Designing a nanobody against a DUF4440 domain-containing protein

Target, the DUF4440 domain-containing protein from Candidatus Koribacter versatilis: MSSVEDEIRRVEERLRIAQLHCDPKVLDQLLDERMLLLSDGQPYFAKARIMEMYAPHAGPHLKSIHWRDSKIINFGTAAIVICRGEYISDQFNISLEFMRFWLHKGGQWKLIAGTISQPTTD

Starting nanobody and first template, numbered sequentially along the chain: QVQLVESGGGLVQAGGSLRLSCTASGRSSSDVVSAWFRQAPGKEREFLATVETRNDKTYYMDSVKGRFTISRDKGKNTVYLQMDSLKPEDTAVYYCTALRILLGLEYYWGQGTQVTVSS

Predicted structure:
């Protein structure tokens, strides 16, 4: 009934909302226990760190988050998302480039890996 | 892990100036904003100024616009807060921060430096 692309769009929207509203319960559901984040050329197991960041009101107050120019690469039981994320507040407006790796396991999609970088333009 | 060290605080008379410095170690390409906050006794931390690390765009709290200036020295991983026309209400502990994004948003904080403005 739902395509992989539609399912991925739904979990991507849940991720956006969970970040915006600082919702650790939804993040816990979406993040795989062994999720790897590559940052500055170093991979590490990121879930515990991410869950700390989203402890109630641990981060800055955001007005909005937007996923722009999303591409979904469908591998059936896996998918890769590439997008530009815009994070908007009264104190900054920033853009980041994301690559996210989703795996369908145990009847649900889990985020298993990702990368974050600053845009190369300007 | 990023470590931020503030310096340049002290006692100054109203109308005077101070320049605060914040030197960072362990900066990452995920560090997207540098900022200054302050906290007066018995009050919540309040935002003062930011600079976005990619494009040097700055933002200021209205009460300090025109008096405070944030700037960066990219080669030394140092952020400055130039404070002019200081008032007694500017007395506070001043904190340097960095905002890092790793699938979330996290401020890293320095230890703070005391600024005291006498009337």
């Amino acid at each position: 009934m739902s395509s992989v692309e539609d399912e991925i769009r739904r979990v991507e929207e849940r991720l956006r909302i969970a970040q915006l509203h600082c919702d650790p319960k939804v993040l816990d559901q979406l993040l795989d226990e062994r999720m790897l984040l590559l940052s500055d050329g170093q991979p590490y197991f990121a879930k515990a760190r991410i869950m700390e960041m989203y402890a109630p009101h641990a981060g800055p107050h955001l007005k909005s988050i937007h996923w722009r120019d999303s591409k979904i690469i469908n591998f059936g039981t896996a998918a890769i998302v590439i997008c530009r994320g815009e994070y908007i507040s009264d104190q900054f407006n920033i853009s980041l480039e994301f690559m996210r790796f989703w795996l369908h396991k145990g009847g649900q999609w889990k985020l298993i890996a990702g990368t974050i970088s600053q845009p190369t333009t300007d | 892990q990023v470590q931020l060290v503030e310096s340049g605080g002290g006692l100054v008379q109203a109308g005077g100036s101070l320049r605060l410095s914040c030197t960072a170690s362990g900066r990452s390409s995920s560090d997207v904003v540098s900022a200054w906050f302050r906290q007066a006794p018995g009050k919540e931390r309040e935002f003062l100024a930011t600079v976005e690390t990619r494009n040097d765009k700055t933002y200021y709290m209205d009460s300090v616009k025109g008096r405070f200036t944030i700037s960066r020295d990219k080669g030394k991983n140092t952020v400055y807060l130039q404070m002019d026309s200081l008032k007694p209400e500017d007395t506070a502990v001043y904190y340097c921060t960095a905002l890092r994004i790793l699938l979330g948003l996290e401020y890293y904080w320095g230890q703070g430096t005391q600024v005291t403005v006498s009337s």

Every structure and every effect on binding described here is computed, not measured.

Should the binder swaps S28→T in CDR1 and L105→P in CDR3 be avoided?

Prediction: Not necessarily; together they are neutral, and the template stays. Position 28 loses its hydrogen bond to target D40, but binder R27 forms a salt bridge there, perhaps compensating. Proline keeps leucine's contact with target Y87 while giving up L62.

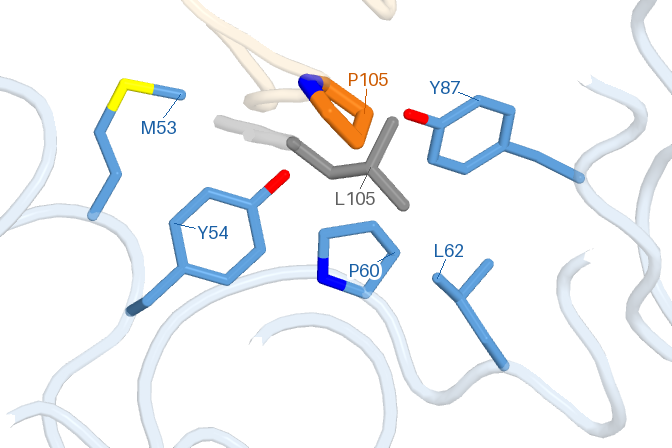
L105→P near target P60, L62 and Y87, with the old side chain gray, the new one orange and target residues blue. Each close-up shows one of several predicted models, with close polar atoms joined by dashes; the text follows the consensus of the predictions, so the two can differ.

Would S30→G in CDR1 with I101→V in CDR3 make a stronger or a weaker candidate?

Prediction: Neither; it seems equivalent and is not kept. Position 30 only grazes the target either way. The shorter valine holds on to target L96 and trades Y87 and I94 for I116, so its surroundings remain hydrophobic.

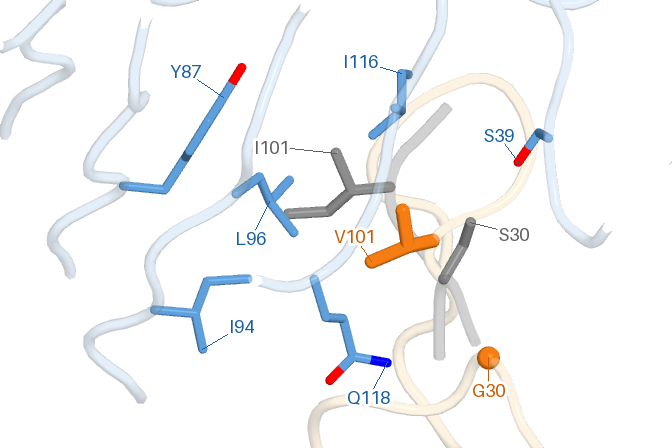
I101→V and S30→G with target S39, Y87, I94, L96, I116 and Q118.

Does R54→Y in CDR2 with Y107→R in CDR3 hurt or help binding?

Prediction: It hurts, so the template stands. Y54 adds contact with target Q118 and a hydrogen bond to the P119 backbone. However, the Y107 ring rested against target P60, which arginine merely brushes. That loss may outweigh the gain, though the pairing leaves it uncertain.

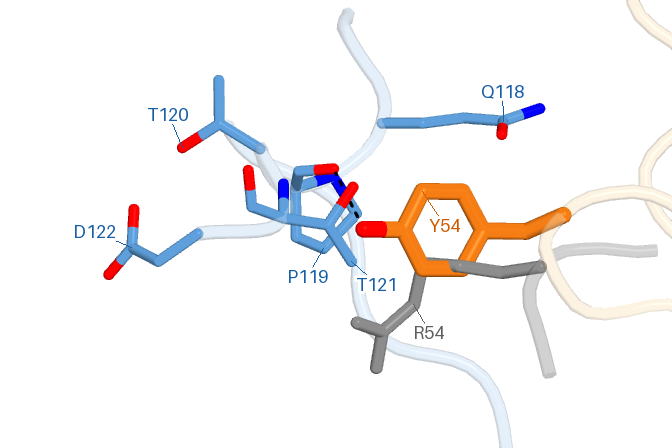
R54→Y beside target Q118, P119, T120 and T121.

How does a variant with R54→G and, in CDR3, E106→T bind compared with the template?

Prediction: More tightly, and it becomes the template. The backbone at G54 hydrogen-bonds to target Q118 and T121, and binder T53 also bonds to Q118. Removing the side chain plausibly lets CDR2 approach the target's tail. T106 still touches target M53 but lacks glutamate's salt bridge to R49. Neither swap can be credited alone.

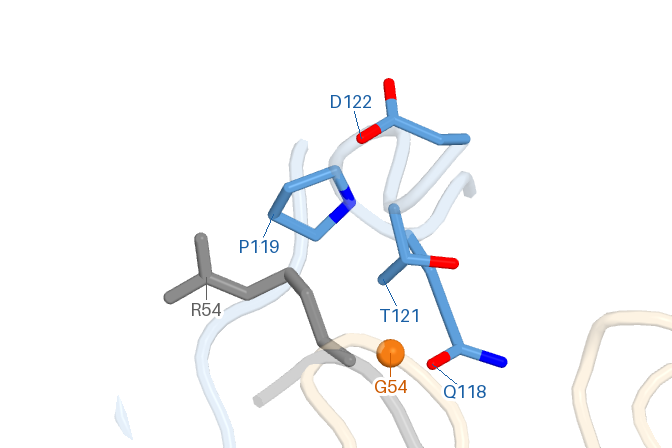
R54→G beside target Q118, P119 and T121.

Should I101→V on its own be avoided?

Prediction: Not necessarily; it is neutral, and isoleucine stays. Valine loses target Y87 but retains L96, suggesting that either branched hydrophobic side chain serves here.

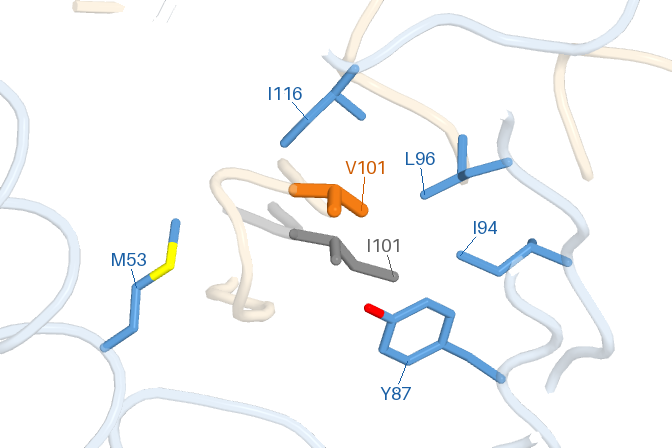
I101→V near target Y87, I94, L96 and I116.

Would T53→L in CDR2 with Y107→I give a stronger or a weaker candidate?

Prediction: Weaker, it seems, so both are dropped. Leucine has no hydroxyl to maintain threonine's hydrogen bond to target Q118. I107 still lies against target P60 and adds G59, but binder L103 loses its backbone hydrogen bond to target Y54. Either swap could be responsible.

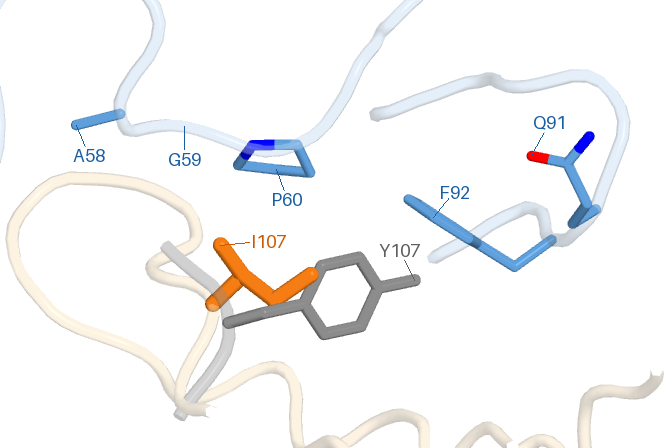
Y107→I near target A58, G59 and P60.

Does G54→R, combined with R100→L in the binder's CDR3, hurt or help?

Prediction: It hurts, and the template is unchanged. Arginine at 54 touches target Q118 and P119, but glycine's backbone hydrogen bonds vanish, as does the T53 bond. L100 removes a positive charge near target R49 yet loses contact with M53. The result fits a preference for glycine at 54 without isolating it.

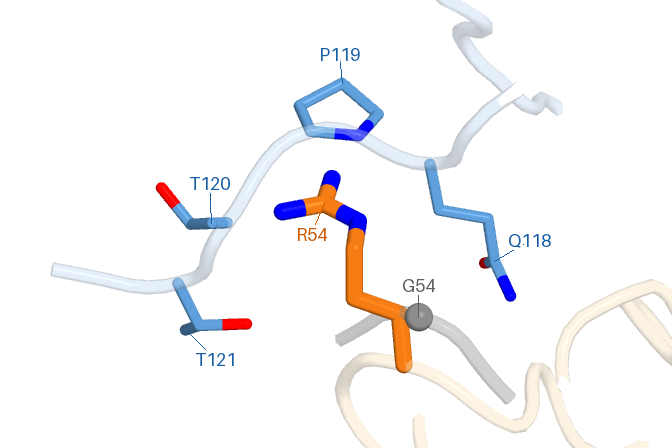
G54→R beside target Q118, P119 and T121.

How does the CDR1 variant V32→N bind relative to the template?

Prediction: More weakly, so valine stays. Valine sits against target I94 and Q118, whereas polar asparagine keeps only I94. Binder S29 also loses backbone hydrogen bonds to target D40 and Q118, and T53 loses its bond to Q118. Valine may help seat both loops.

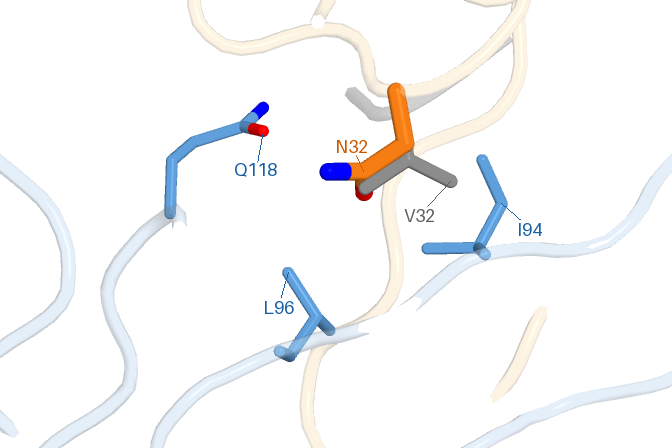
V32→N near target I94, L96 and Q118.

Should E52→N in CDR2 with L103→Y in CDR3 be avoided?

Prediction: No, the pair boosts binding and is carried forward. Leucine's side chain touched only target I50. Tyrosine reaches into a largely hydrophobic pocket lined by target L15, Q19, M35, I50, F98, L111 and I116, touching and hydrogen-bonding to the target's R100 while preserving the backbone bond to Y54. N52 keeps target I94 but loses F92 and a bond to the N93 backbone. Filling the pocket is the likelier benefit, although neither swap is tested alone.

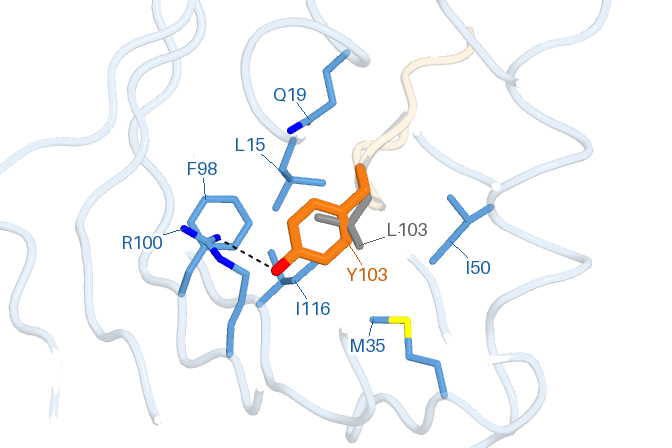
L103→Y among target L15, Q19, M35, I50, F98, R100 and I116.

Would V32→I with Y103→R be a stronger or a weaker candidate?

Prediction: Far weaker, it seems, and it is discarded. The variant cannot be placed reliably on the target, so there are no new contacts to read. Arginine would bring positive charge into a greasy pocket beside the target's own R100, a plausible cause, but the bulkier I32 may contribute.

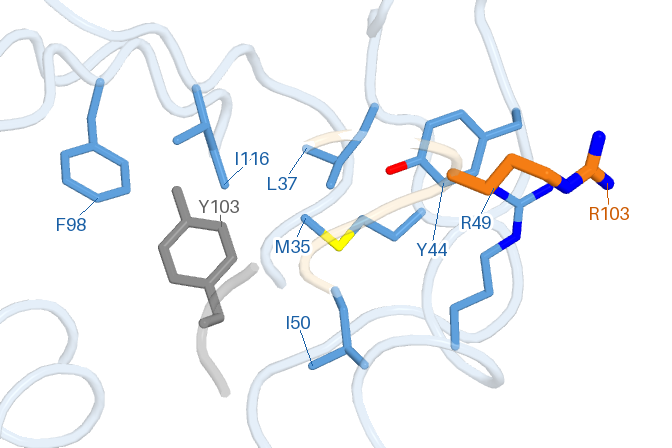
Y103→R laid onto the earlier design's pose, near target M35, I50, F98 and I116.

Does T106→K hurt or help?

Prediction: It helps, and lysine joins the template. Threonine touched target M53 and hydrogen-bonded to the A58 backbone. Lysine gives up that bond and lies against both residues. Its long aliphatic stem may suit this surface, but the contacts do not clearly explain the gain.

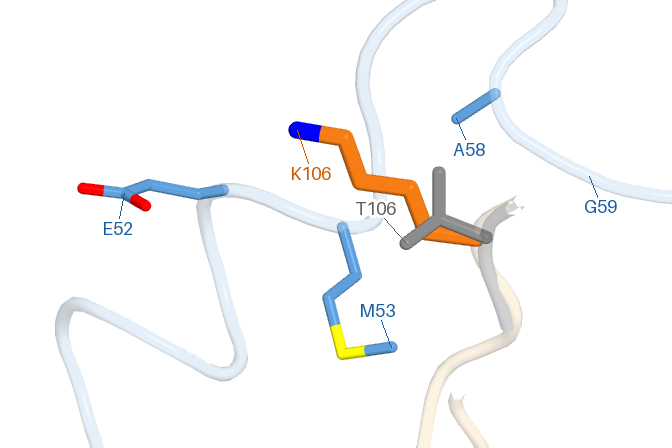
T106→K near target E52, M53 and A58.

How does Y107→R alone bind compared with the template?

Prediction: More weakly, so tyrosine remains. Y107 lies over target G59 and P60, hydrogen-bonds to Q91 and makes a backbone bond with A58. Arginine only skims P60 and Q91, and binder Y59 loses its hold on target F92 and N93. A flexible, charged chain seems a poor substitute for a ring against proline.

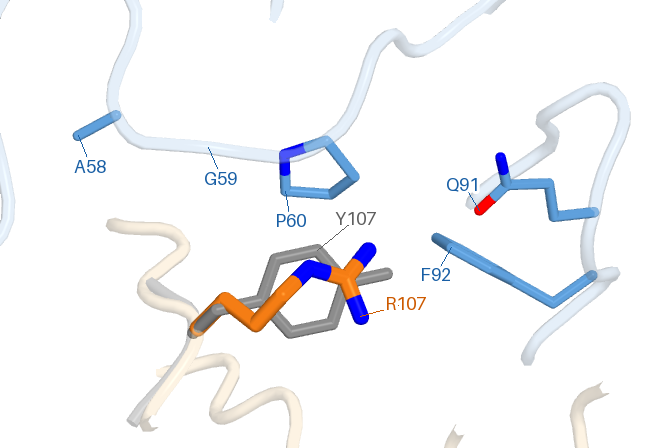
Y107→R near target A58, G59, P60 and Q91.

Should N55→D in CDR2 with the binder's R100→E be avoided?

Prediction: Not necessarily; the pair is neutral and is not adopted. D55 scarcely reaches target T121. E100 keeps the M53 contact and forms a salt bridge with target R49, while binder S28 loses its hydrogen bond to D40. An attractive charge pair need not bring a net gain.

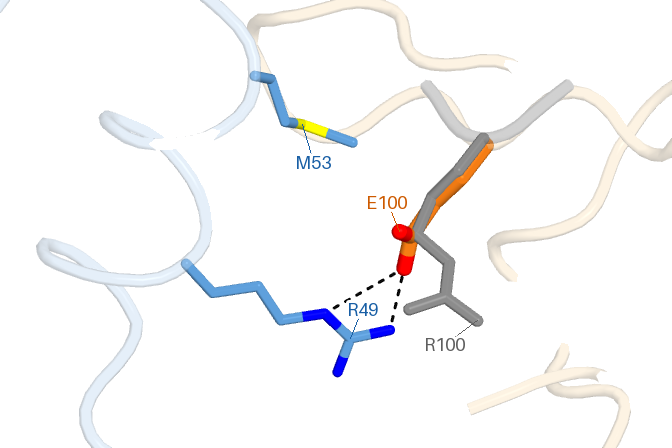
Binder R100→E beside target R49 and M53.

Would V32→N with the binder's R100→E make a stronger or a weaker candidate?

Prediction: Weaker, it seems, and the template holds. E100 again pairs with target R49. N32 hydrogen-bonds to target Q118 but leaves hydrophobic I94. Since V32→N was unfavorable alone and R100→E was tolerated in another pairing, asparagine is the likelier culprit.

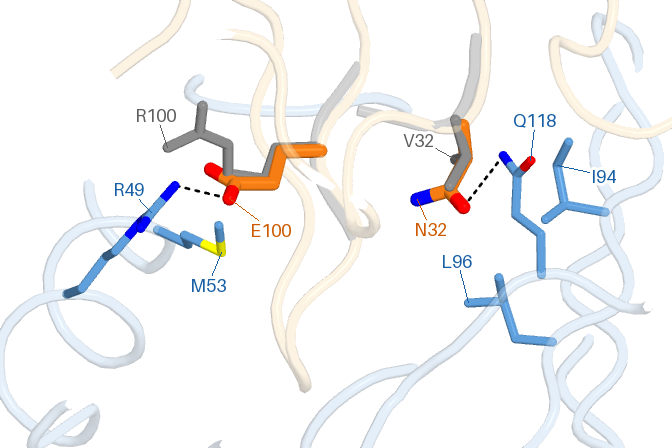
V32→N and binder R100→E with target R49, M53, I94 and Q118.

Does L102→K with Y107→F, both in CDR3, hurt or help?

Prediction: It hurts greatly, and neither is kept. No dependable binding arrangement emerges. L102 nestled among target L37, I50 and M53, where lysine would probably bury a charge. Phenylalanine keeps the ring at 107 but lacks the hydroxyl for bonding to target Q91. Lysine looks more disruptive, though the two are not separated.

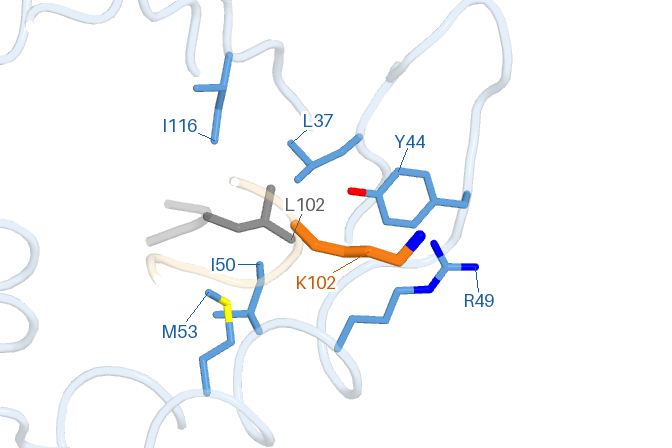
L102→K laid onto the earlier design's pose, near target L37, R49, I50 and M53.

The best design carries E52→N, R54→G, L103→Y and E106→K, the last by way of threonine. It is predicted to bind far better than the start, with a confidently modelled interface.

Its sequence: QVQLVESGGGLVQAGGSLRLSCTASGRSSSDVVSAWFRQAPGKEREFLATVNTGNDKTYYMDSVKGRFTISRDKGKNTVYLQMDSLKPEDTAVYYCTALRILYGLKYYWGQGTQVTVSS

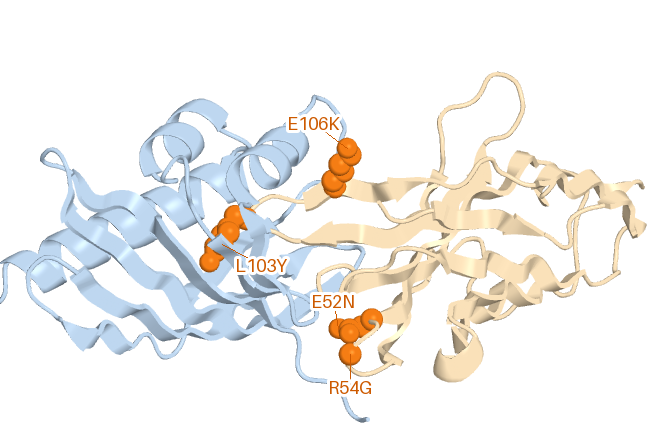
The whole final complex, with the target pale blue, the binder pale orange and side chains that differ from the start as orange spheres.

For this target, the predictions favor a largely hydrophobic CDR3. The best design has tyrosine at 103 in the pocket around target M35, F98 and R100, leucine at 102 against L37, I50 and M53, and isoleucine at 101 near L96, where valine also serves. Lysine is preferred to threonine at 106, and tyrosine to arginine at 107, over target P60.

In the other loops, the predictions favor valine at 32 against target I94 and, less certainly, threonine at 53 bonding to Q118 with glycine beside it at 54. Binder S29 at target S39 and D40, and binder F47, T50 and Y59 along target Q91 to N93, also carry the modelled interface but are never varied.

The swaps to avoid are asparagine at 32, arginine at 107 and probably positive charges at 102 or 103, which are tried only in pairs. A salt bridge to target R49 appears optional.